# Minibinder mutations against Bacteroidales LolA

The starting design was a helical minibinder of 74 residues, modelled against the outer membrane lipoprotein carrier protein LolA from Bacteroidales.

Target sequence: MKRLYIILPLLLLSLPCTTNAENRATRLLDKIVAPIESGKGISLKFLLQQSDMENVEGSIDMLSDKFVLQVPDMITWFDGTTQWTYLKSSEEVNISIPEKDELLQTNPCLLLQSYKKAFDCKFIEKKGDVCELSLIPKQHSEITEIEIFVDEKQTALTHIAVIQKDGQKTDVDIIRYETNTNFPANHFVFQKGMYPHAEIIDLR

Starting design: SSDERAKEALALISSALRRLARILERSDDDDDDDDVEEEAEEILSELRENLPPGYRLIAGPVISRIEAFLRRRR

In silico complex, binder last:
């Protein structure tokens, strides 16, 4: 009888480890999101990689719910209400006011801040200082999984992989990751004076 | 070439935006026209089928805007 009581407590102590994957993932992601939640800026430079295509180098600046996404031939601004997308080759800018459900699917700032509502998160493994996390959408989505790689010591994103419904994978290498970045007041707004030849396409 | 495929992807996005603008103008001027809904669905299908996966992510706002248009007409 005494041996059975000792064995049973030891078996129960081994069970709590089955929930640590979610807690470890959310603790790490909360640190990544903290600058945006506290009103600090994040600035990334990235390399987007696709099969059978040249890599696309770009950048994204984020502050609160505002962002500027930039790739060689396309710039998107969002100032919290209005979105502009400039296409360099056609010299056109489109203007829209995204609806709430559009923002929740496409705005990187809001996705980061609401990740607990949108995704089931799991810690996968740590190799060296880099932690791999898996995010599975809770609702049916064109994205089926996001893999996130974080340098735990620096609290910095290093790589993201997006798996889409057709099984295709897009890899995003983070070349530079900066937090607590300050931006000019008009950083997240399209400025006509900088693009005087842009044809306006109003989607509002 | 991969450079030409990038140009084709951006041209698809540009064409989709211009077509959407025309659809929104027609929708404002007239009662619900079945042709505007059919064209919006065609644009959406073209983007999903012909854009490379990375450009589908970049064009997410365009795709979402077309989806929102179709949802409001149901």
């Amino acid at each position: 009888m005494k041996r059975l009581y000792i064995i049973l407590p030891l078996l129960l102590l081994s069970l709590p480890c089955t929930t640590n994957a979610e807690n470890r993932a959310t603790r790490l992601l909360d640190k990544i999101v903290a600058p945006i939640e506290s009103g600090k800026g994040i600035s990334l430079k990235f390399l987007l990689q696709q099969s059978d295509m040249e890599n696309v180098e770009g950048s994204i600046d984020m502050l609160s719910d505002k962002f500027v996404l930039q790739v060689p031939d396309m710039i998107t601004w969002f100032d919290g209400t209005t979105q502009w997308t400039y296409l360099k080759s056609s010299e056109e800018v489109n203007i829209s006011i995204p609806e709430k459900d559009e923002l929740l699917q496409t705005n990187p700032c809001l996705l980061l801040q609401s990740y607990k509502k949108a995704f089931d998160c799991k810690f996968i493994e740590k190799k060296g200082d880099v932690c791999e996390l898996s995010l599975i959408p809770k609702q049916h989505s064109e994205i089926t999984e996001i893999e996130i790689f974080v340098d735990e010591k620096q609290t910095a994103l290093t790589h993201i992989a997006v798996i889409q419904k057709d099984g295709q994978k897009t890899d995003v290498d983070i070349i530079r990751y900066e937090t607590n970045t300050n931006f000019p007041a008009n950083h997240f707004v399209f400025q006509k004076g900088m693009y005087p030849h842009a044809e306006i396409i109003d989607l509002r | 070439s991969s450079d030409e495929r990038a140009k084709e992807a951006l041209a698809l996005i540009s064409s989709a935006l211009r077509r959407l603008a025309r659809i929104l103008e027609r929708s404002d001027d007239d009662d619900d026209d079945d042709d505007v809904e059919e064209e919006a669905e065609e644009i959406l299908s073209e983007l999903r089928e012909n854009l490379p996966p990375g450009y589908r992510l970049i064009a997410g706002p365009v795709i979402s805007r077309i989806e929102a248009f179709l949802r409001r007409r149901r």

The binder sat on LolA mainly through its first and third helices. Helix 1 lay along target residues D73, L87, E92, N94 and L203, while helix 3 ran from target Q50 and D166 past M74 to E99 and E102. All structures and effects here were computed by prediction, and none was confirmed by experiment. Each mutant was compared with the parent sequence, meaning the best design up to that point, and mutations always refer to the binder.

Mutant 1. R18V replaced a helix 1 arginine that formed salt bridges with target E92 and E199 and lay against I201. Predicted binding deteriorated. Valine only grazed target E92 and I201, and losing the positive charge between two carboxylates was the likely cost.

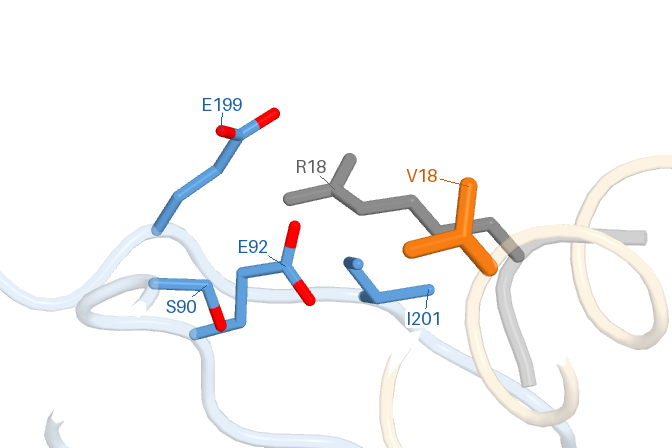
R18V is shown near target E92, E199 and I201, with the old side chain gray, the new one orange and target residues blue. In every panel, a dashed line is a polar contact in that particular model; the text counts only contacts that most of the models share.

Mutant 2. L24I altered a helix 1 leucine resting on target L203. The binder was predicted to grip LolA more tightly, and this became the parent sequence. Isoleucine kept the same partner, so the local contacts did not explain the gain. Elsewhere, binder R48 gained a salt bridge to target E142, and binder R65 lost a backbone hydrogen bond to target E102.

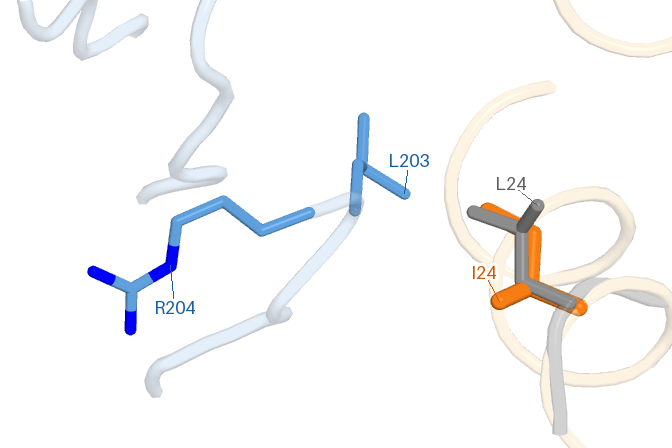
L24I is shown beside target L203 and R204.

Mutant 3. L17D, P52L and R65Q were made together. L17 in helix 1 had touched target N94, and the loop residue P52 target M53. R65 in helix 3 had contacted target S96, paired with E102 and hydrogen-bonded to the L203 backbone. Predicted affinity fell. The pose shifted, with D17 hydrogen-bonding to target T85 and N94, L52 meeting Q50, and Q65 bonding to T85. The new bonds apparently did not offset the losses, though no single mutation could be blamed.

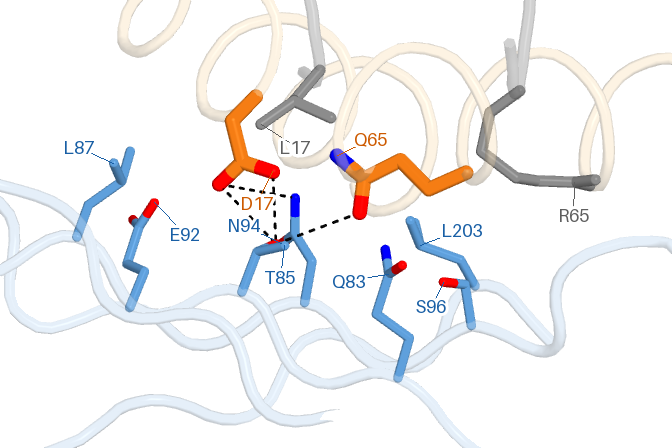
L17D and R65Q are shown with target T85, N94, S96 and L203.

Mutant 4. R5K, L10S and G60V changed an arginine contacting target D52 and M53, a leucine on target D73, and a helix 3 glycine grazing target T106. Predicted binding remained comparable, and the parent sequence was kept. K5 lost the hydrogen bond to the target D52 backbone, S10 formed one to D73, and V60 reached E142. Gains and losses may have cancelled.

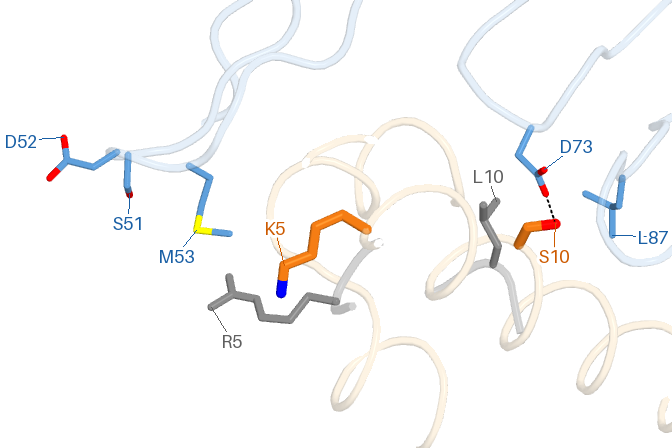
R5K and L10S are shown near target D52, M53 and D73.

Mutant 5. Y55F removed the hydroxyl from a helix 3 tyrosine lying against target M53 and V56. The modelled grip was looser than that of the parent sequence. Phenylalanine kept both partners, and the contacts offered no clear explanation.

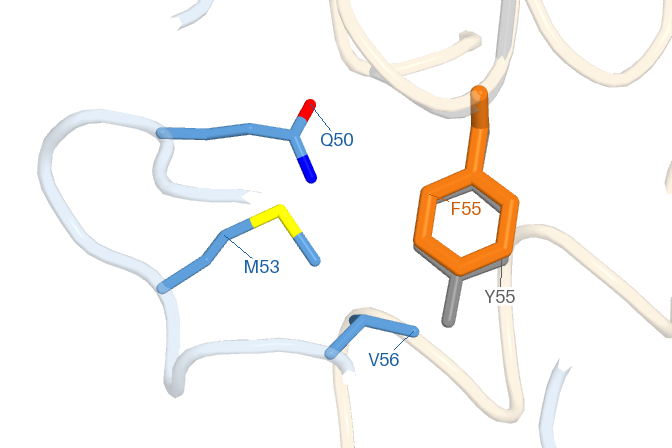
Y55F is shown with target Q50, M53 and V56.

Mutant 6. I58L changed a helix 3 isoleucine that touched target M74. Predicted affinity rose, and the mutation was carried forward. Leucine contacted target V71 as well as M74. Branching one carbon farther from the backbone probably let it fit this hydrophobic patch on the target's strands more closely.

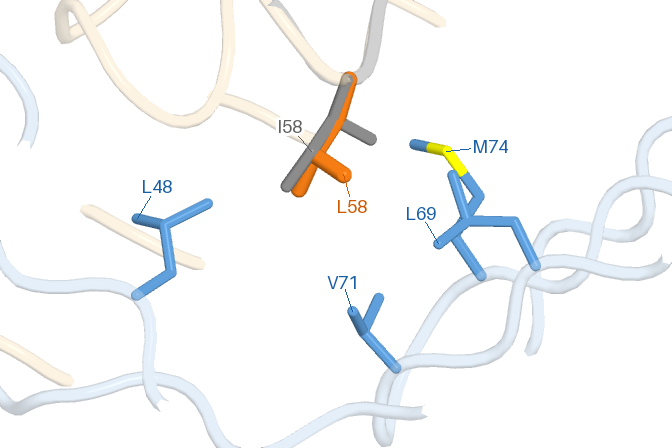
I58L is shown among target L48, L69, V71 and M74.

Mutant 7. R5W, A6I and L17S all lay in helix 1, where R5 had rested on target M53, A6 had grazed it, and L17 had touched target N94. Predicted binding improved, and all three entered the parent sequence. W5 covered target M53 and V56, I6 lightly brushed V56 and P72, and S17 hydrogen-bonded to N94. A broad ring on nonpolar side chains and a hydroxyl beside an amide were both plausible gains, but their contributions were not separated.

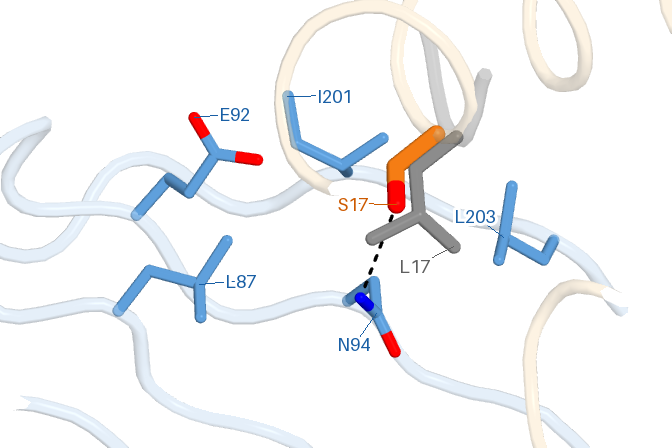
L17S is shown near target L87, E92 and N94.

Mutant 8. R18L, R56E and A68L were combined. R18 had bridged target E92 and E199, R56 in helix 3 had bonded to target D166 and Q168, and A68 had grazed target E99 and E102. The binder was predicted to hold LolA far more loosely. L18 kept only target I201, E56 had no stable partner, and L68 rested on target E99. Removing two arginines from acidic sites probably outweighed the added packing.

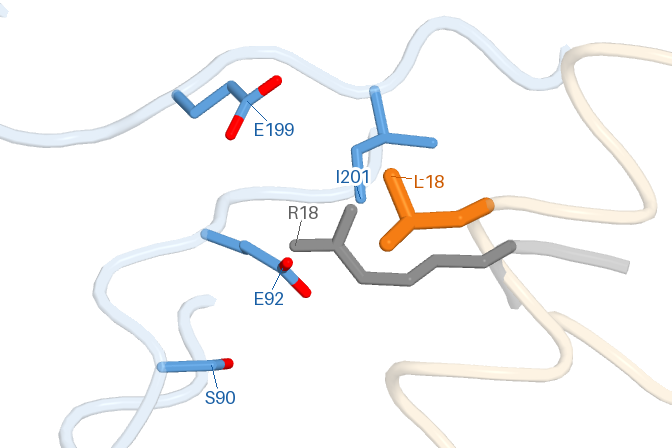
R18L is shown with target E92, E199 and I201.

Mutant 9. D3Q neutralized an aspartate near the binder's N terminus that had no lasting target contact. Predicted affinity held, and the parent sequence stayed. Glutamine only brushed target E54, suggesting that this position contributed little.

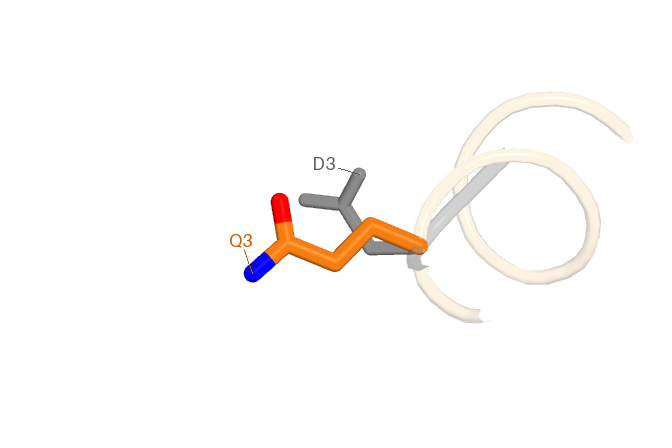
D3Q is shown with no target residue close enough to be drawn.

Mutant 10. R56D reversed the charge of the arginine that formed a salt bridge with target D166 and a hydrogen bond with Q168. Predicted binding deteriorated sharply. Aspartate made no stable contact, being short and probably repelled by target D166. This single mutation suggested that R56E could have accounted for much of the loss in mutant 8.

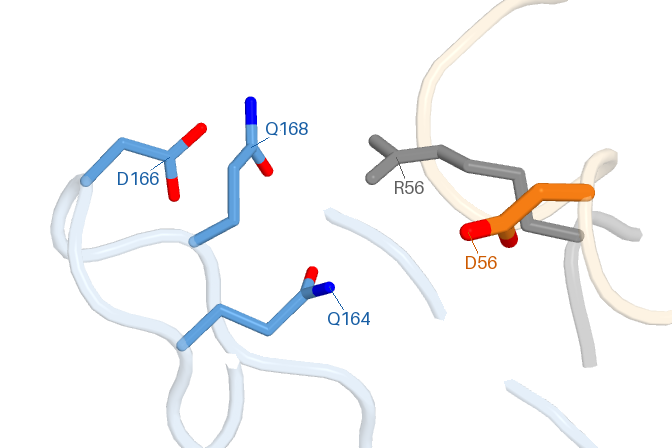
R56D is shown near target Q164, D166 and Q168.

Mutant 11. P53V replaced the proline at the start of helix 3, which lay against target Q50 and Q168. The modelled grip became much looser. Valine touched target Q164 instead, and the neighbouring binder G54 lost its backbone hydrogen bond to target T170. The rigid proline ring may have held this end of the helix in position.

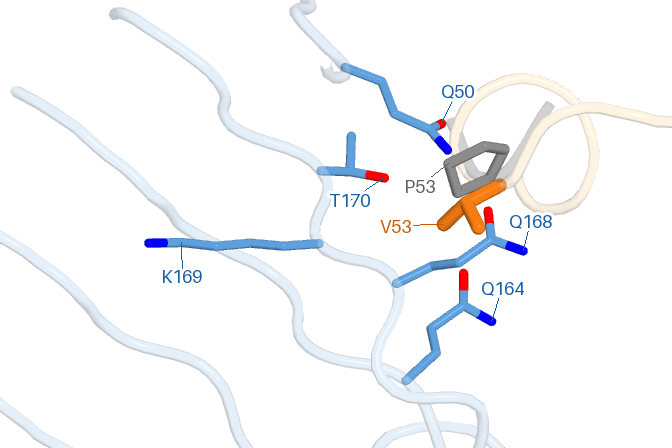
P53V is shown with target Q50, Q164, Q168 and T170.

Mutant 12. L57V, S64V and R72M all lay in helix 3. L57 had nestled against target I143, V162 and T170, S64 had touched target E102, and R72 had paired with target E99. Predicted affinity fell steeply. V64 still touched target E102, but V57 and M72 had no lasting partners. Valine was probably too short to reach the hydrophobic site, although the lost salt bridge could also have mattered.

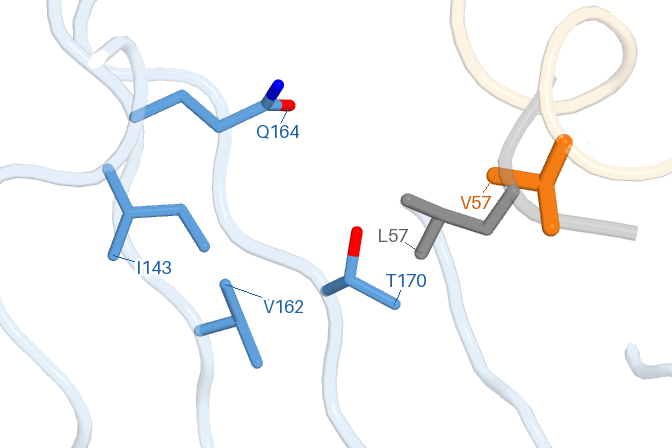
L57V is shown near target I143, V162 and T170.

Mutant 13. S1N, L10I and L57D changed a terminal serine grazing target E54, the leucine on target D73 and M74, and the leucine on target I143, V162 and T170. Predicted binding deteriorated greatly. N1 still grazed target E54 and I10 added target L87, while D57 lost all stable contact. A carboxylate facing a largely nonpolar site was the likeliest cause, though it was not tested alone.

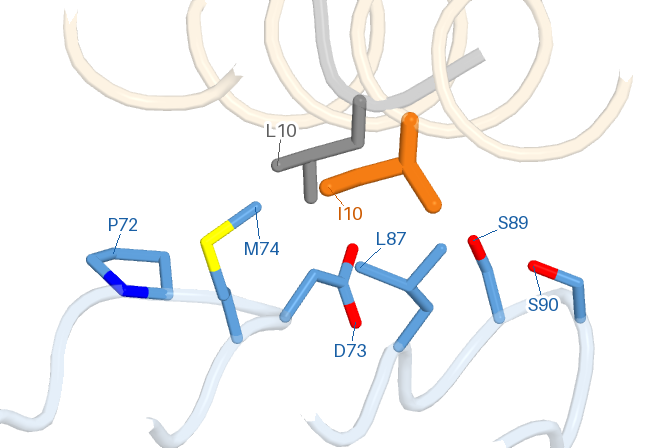
L10I is shown with target D73, M74 and L87.

Mutant 14. L10K put a positive charge in place of the leucine touching target D73 and M74. The binder was predicted to grip far more loosely than the parent sequence. Lysine formed a salt bridge with target D73 but left M74, the pose shifted, and binder W5 and I13 lost their packing. Since serine had been tolerated in mutant 4, on an earlier parent, the trouble was probably the long charged side chain more than polarity itself.

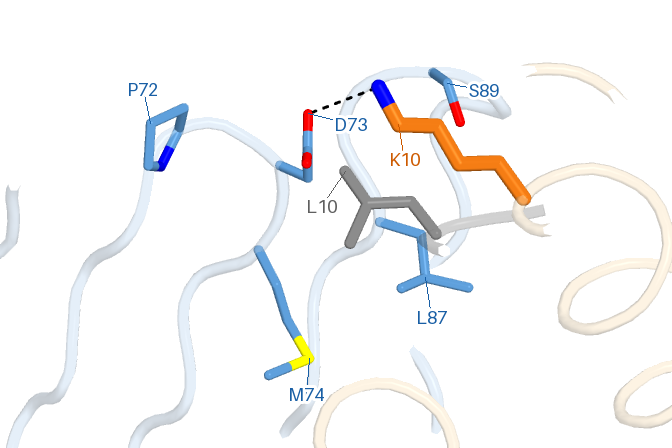
L10K is shown beside target D73, M74 and L87.

Mutant 15. Y55E replaced the tyrosine, which in this parent sequence rested on target L48. Predicted affinity dropped a long way. Glutamate only skimmed target Q50 and M53, and probably suited the nonpolar surface poorly. Together with Y55F, this suggested that both the ring and its hydroxyl mattered.

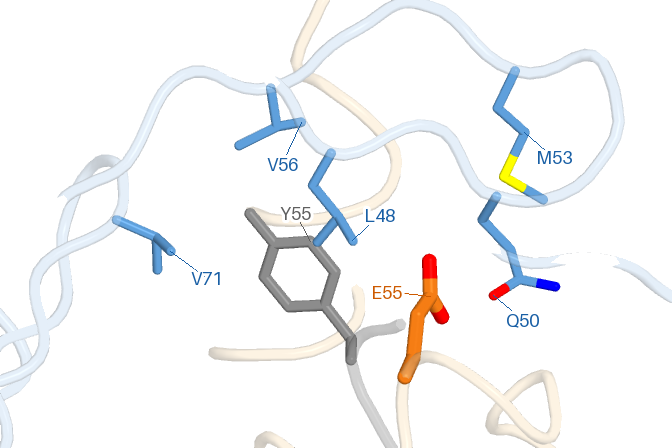
Y55E is shown with target L48, Q50, M53 and V56.

Mutant 16. R18Y, L20A and R71E changed the arginine bridging target E92 and E199, a helix 1 leucine on target L203, and a helix 3 arginine paired with target E99. Predicted binding deteriorated severely. Y18 lay against target I201 and L203 with no salt bridges, while A20 and E71 had no stable contacts. Any of these losses could have contributed.

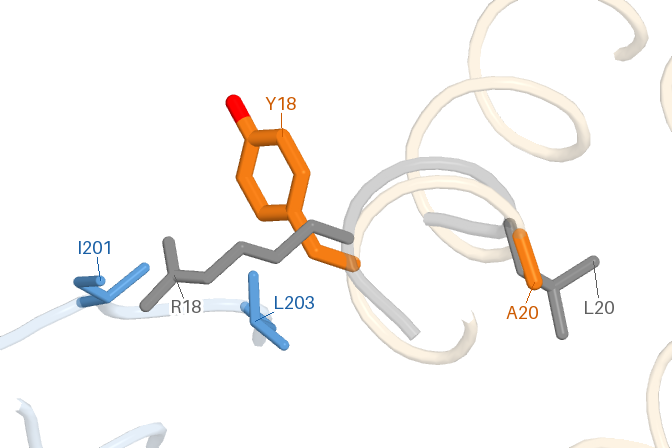
R18Y and L20A are shown near target I201 and L203, with the old binder laid onto the new pose.

Mutant 17. G54A added a methyl group to the helix 3 glycine whose backbone hydrogen-bonded to target Q50 and T170. The modelled grip was about as tight as before, and the parent sequence was retained. Alanine kept both bonds and leaned on target Q50, so there seemed to be room for a small side chain.

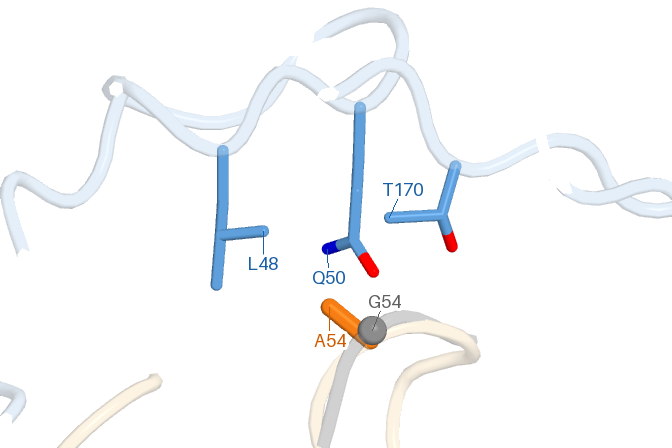
G54A is shown with target L48, Q50 and T170.

Mutant 18. L10F, R18Y and R72E changed the leucine on target D73 and M74, the arginine bridging target E92 and E199, and the arginine paired with target E99. Predicted affinity fell heavily. F10 added target L87, and Y18 hydrogen-bonded to target E199, but the salt bridges were gone and E72 sat close to the like-charged target E99. The extra aromatic contacts apparently could not replace the charge pairing.

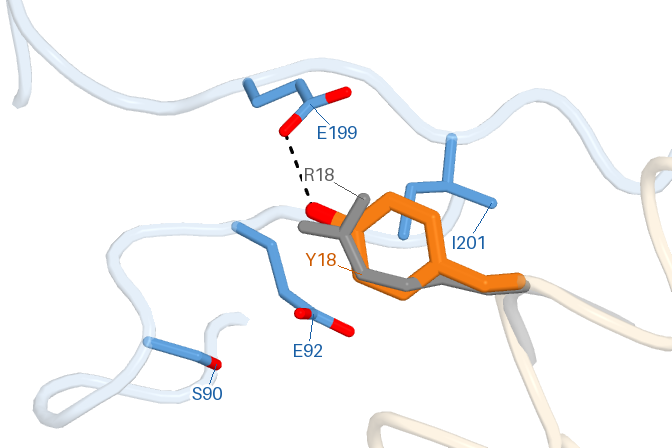
R18Y is shown beside target E92, E199 and I201.

The best design overall was mutant 7, carrying R5W, A6I, L17S, L24I and I58L. It was predicted to bind far better than the starting design, with a confidently modelled interface.

Final design: SSDEWIKEALALISSASRRLARIIERSDDDDDDDDVEEEAEEILSELRENLPPGYRLLAGPVISRIEAFLRRRR

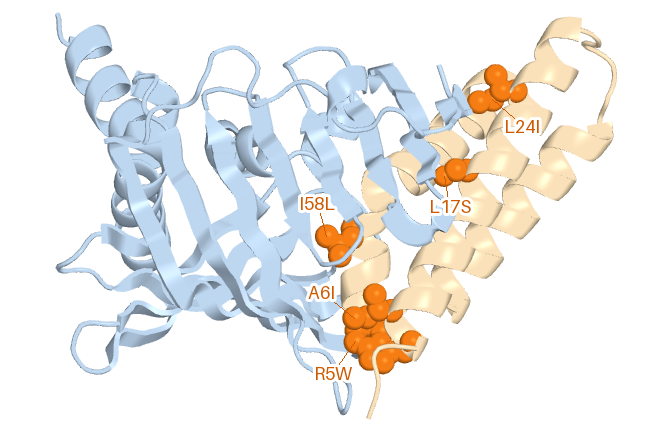
The whole final complex is shown with the target pale blue, the binder pale orange and the side chains that differ from the start as orange spheres.

The predictions favored a binder that met LolA's acidic residues with arginine and its nonpolar patches with closely fitting side chains. The clearest charge preferences were binder R18 at target E92 and E199, and binder R56 at target D166. Binder R71 and R72 at target E99 looked useful too, but were only changed in combinations.

For packing, the predictions favored binder L58 on target V71 and M74, I24 on target L203, Y55 near target L48 and, on less direct evidence, L57 on target I143 and V162. Helix 3 did best starting with proline at 53, followed by glycine or alanine. Binder W5 over target M53 and V56, I6, and S17 at target N94 were favored as a set. The changes to avoid were removing or reversing the interface arginines, replacing P53 or Y55, shortening L57, and placing acids at 55 or 57 or lysine at 10, even where that created a new salt bridge.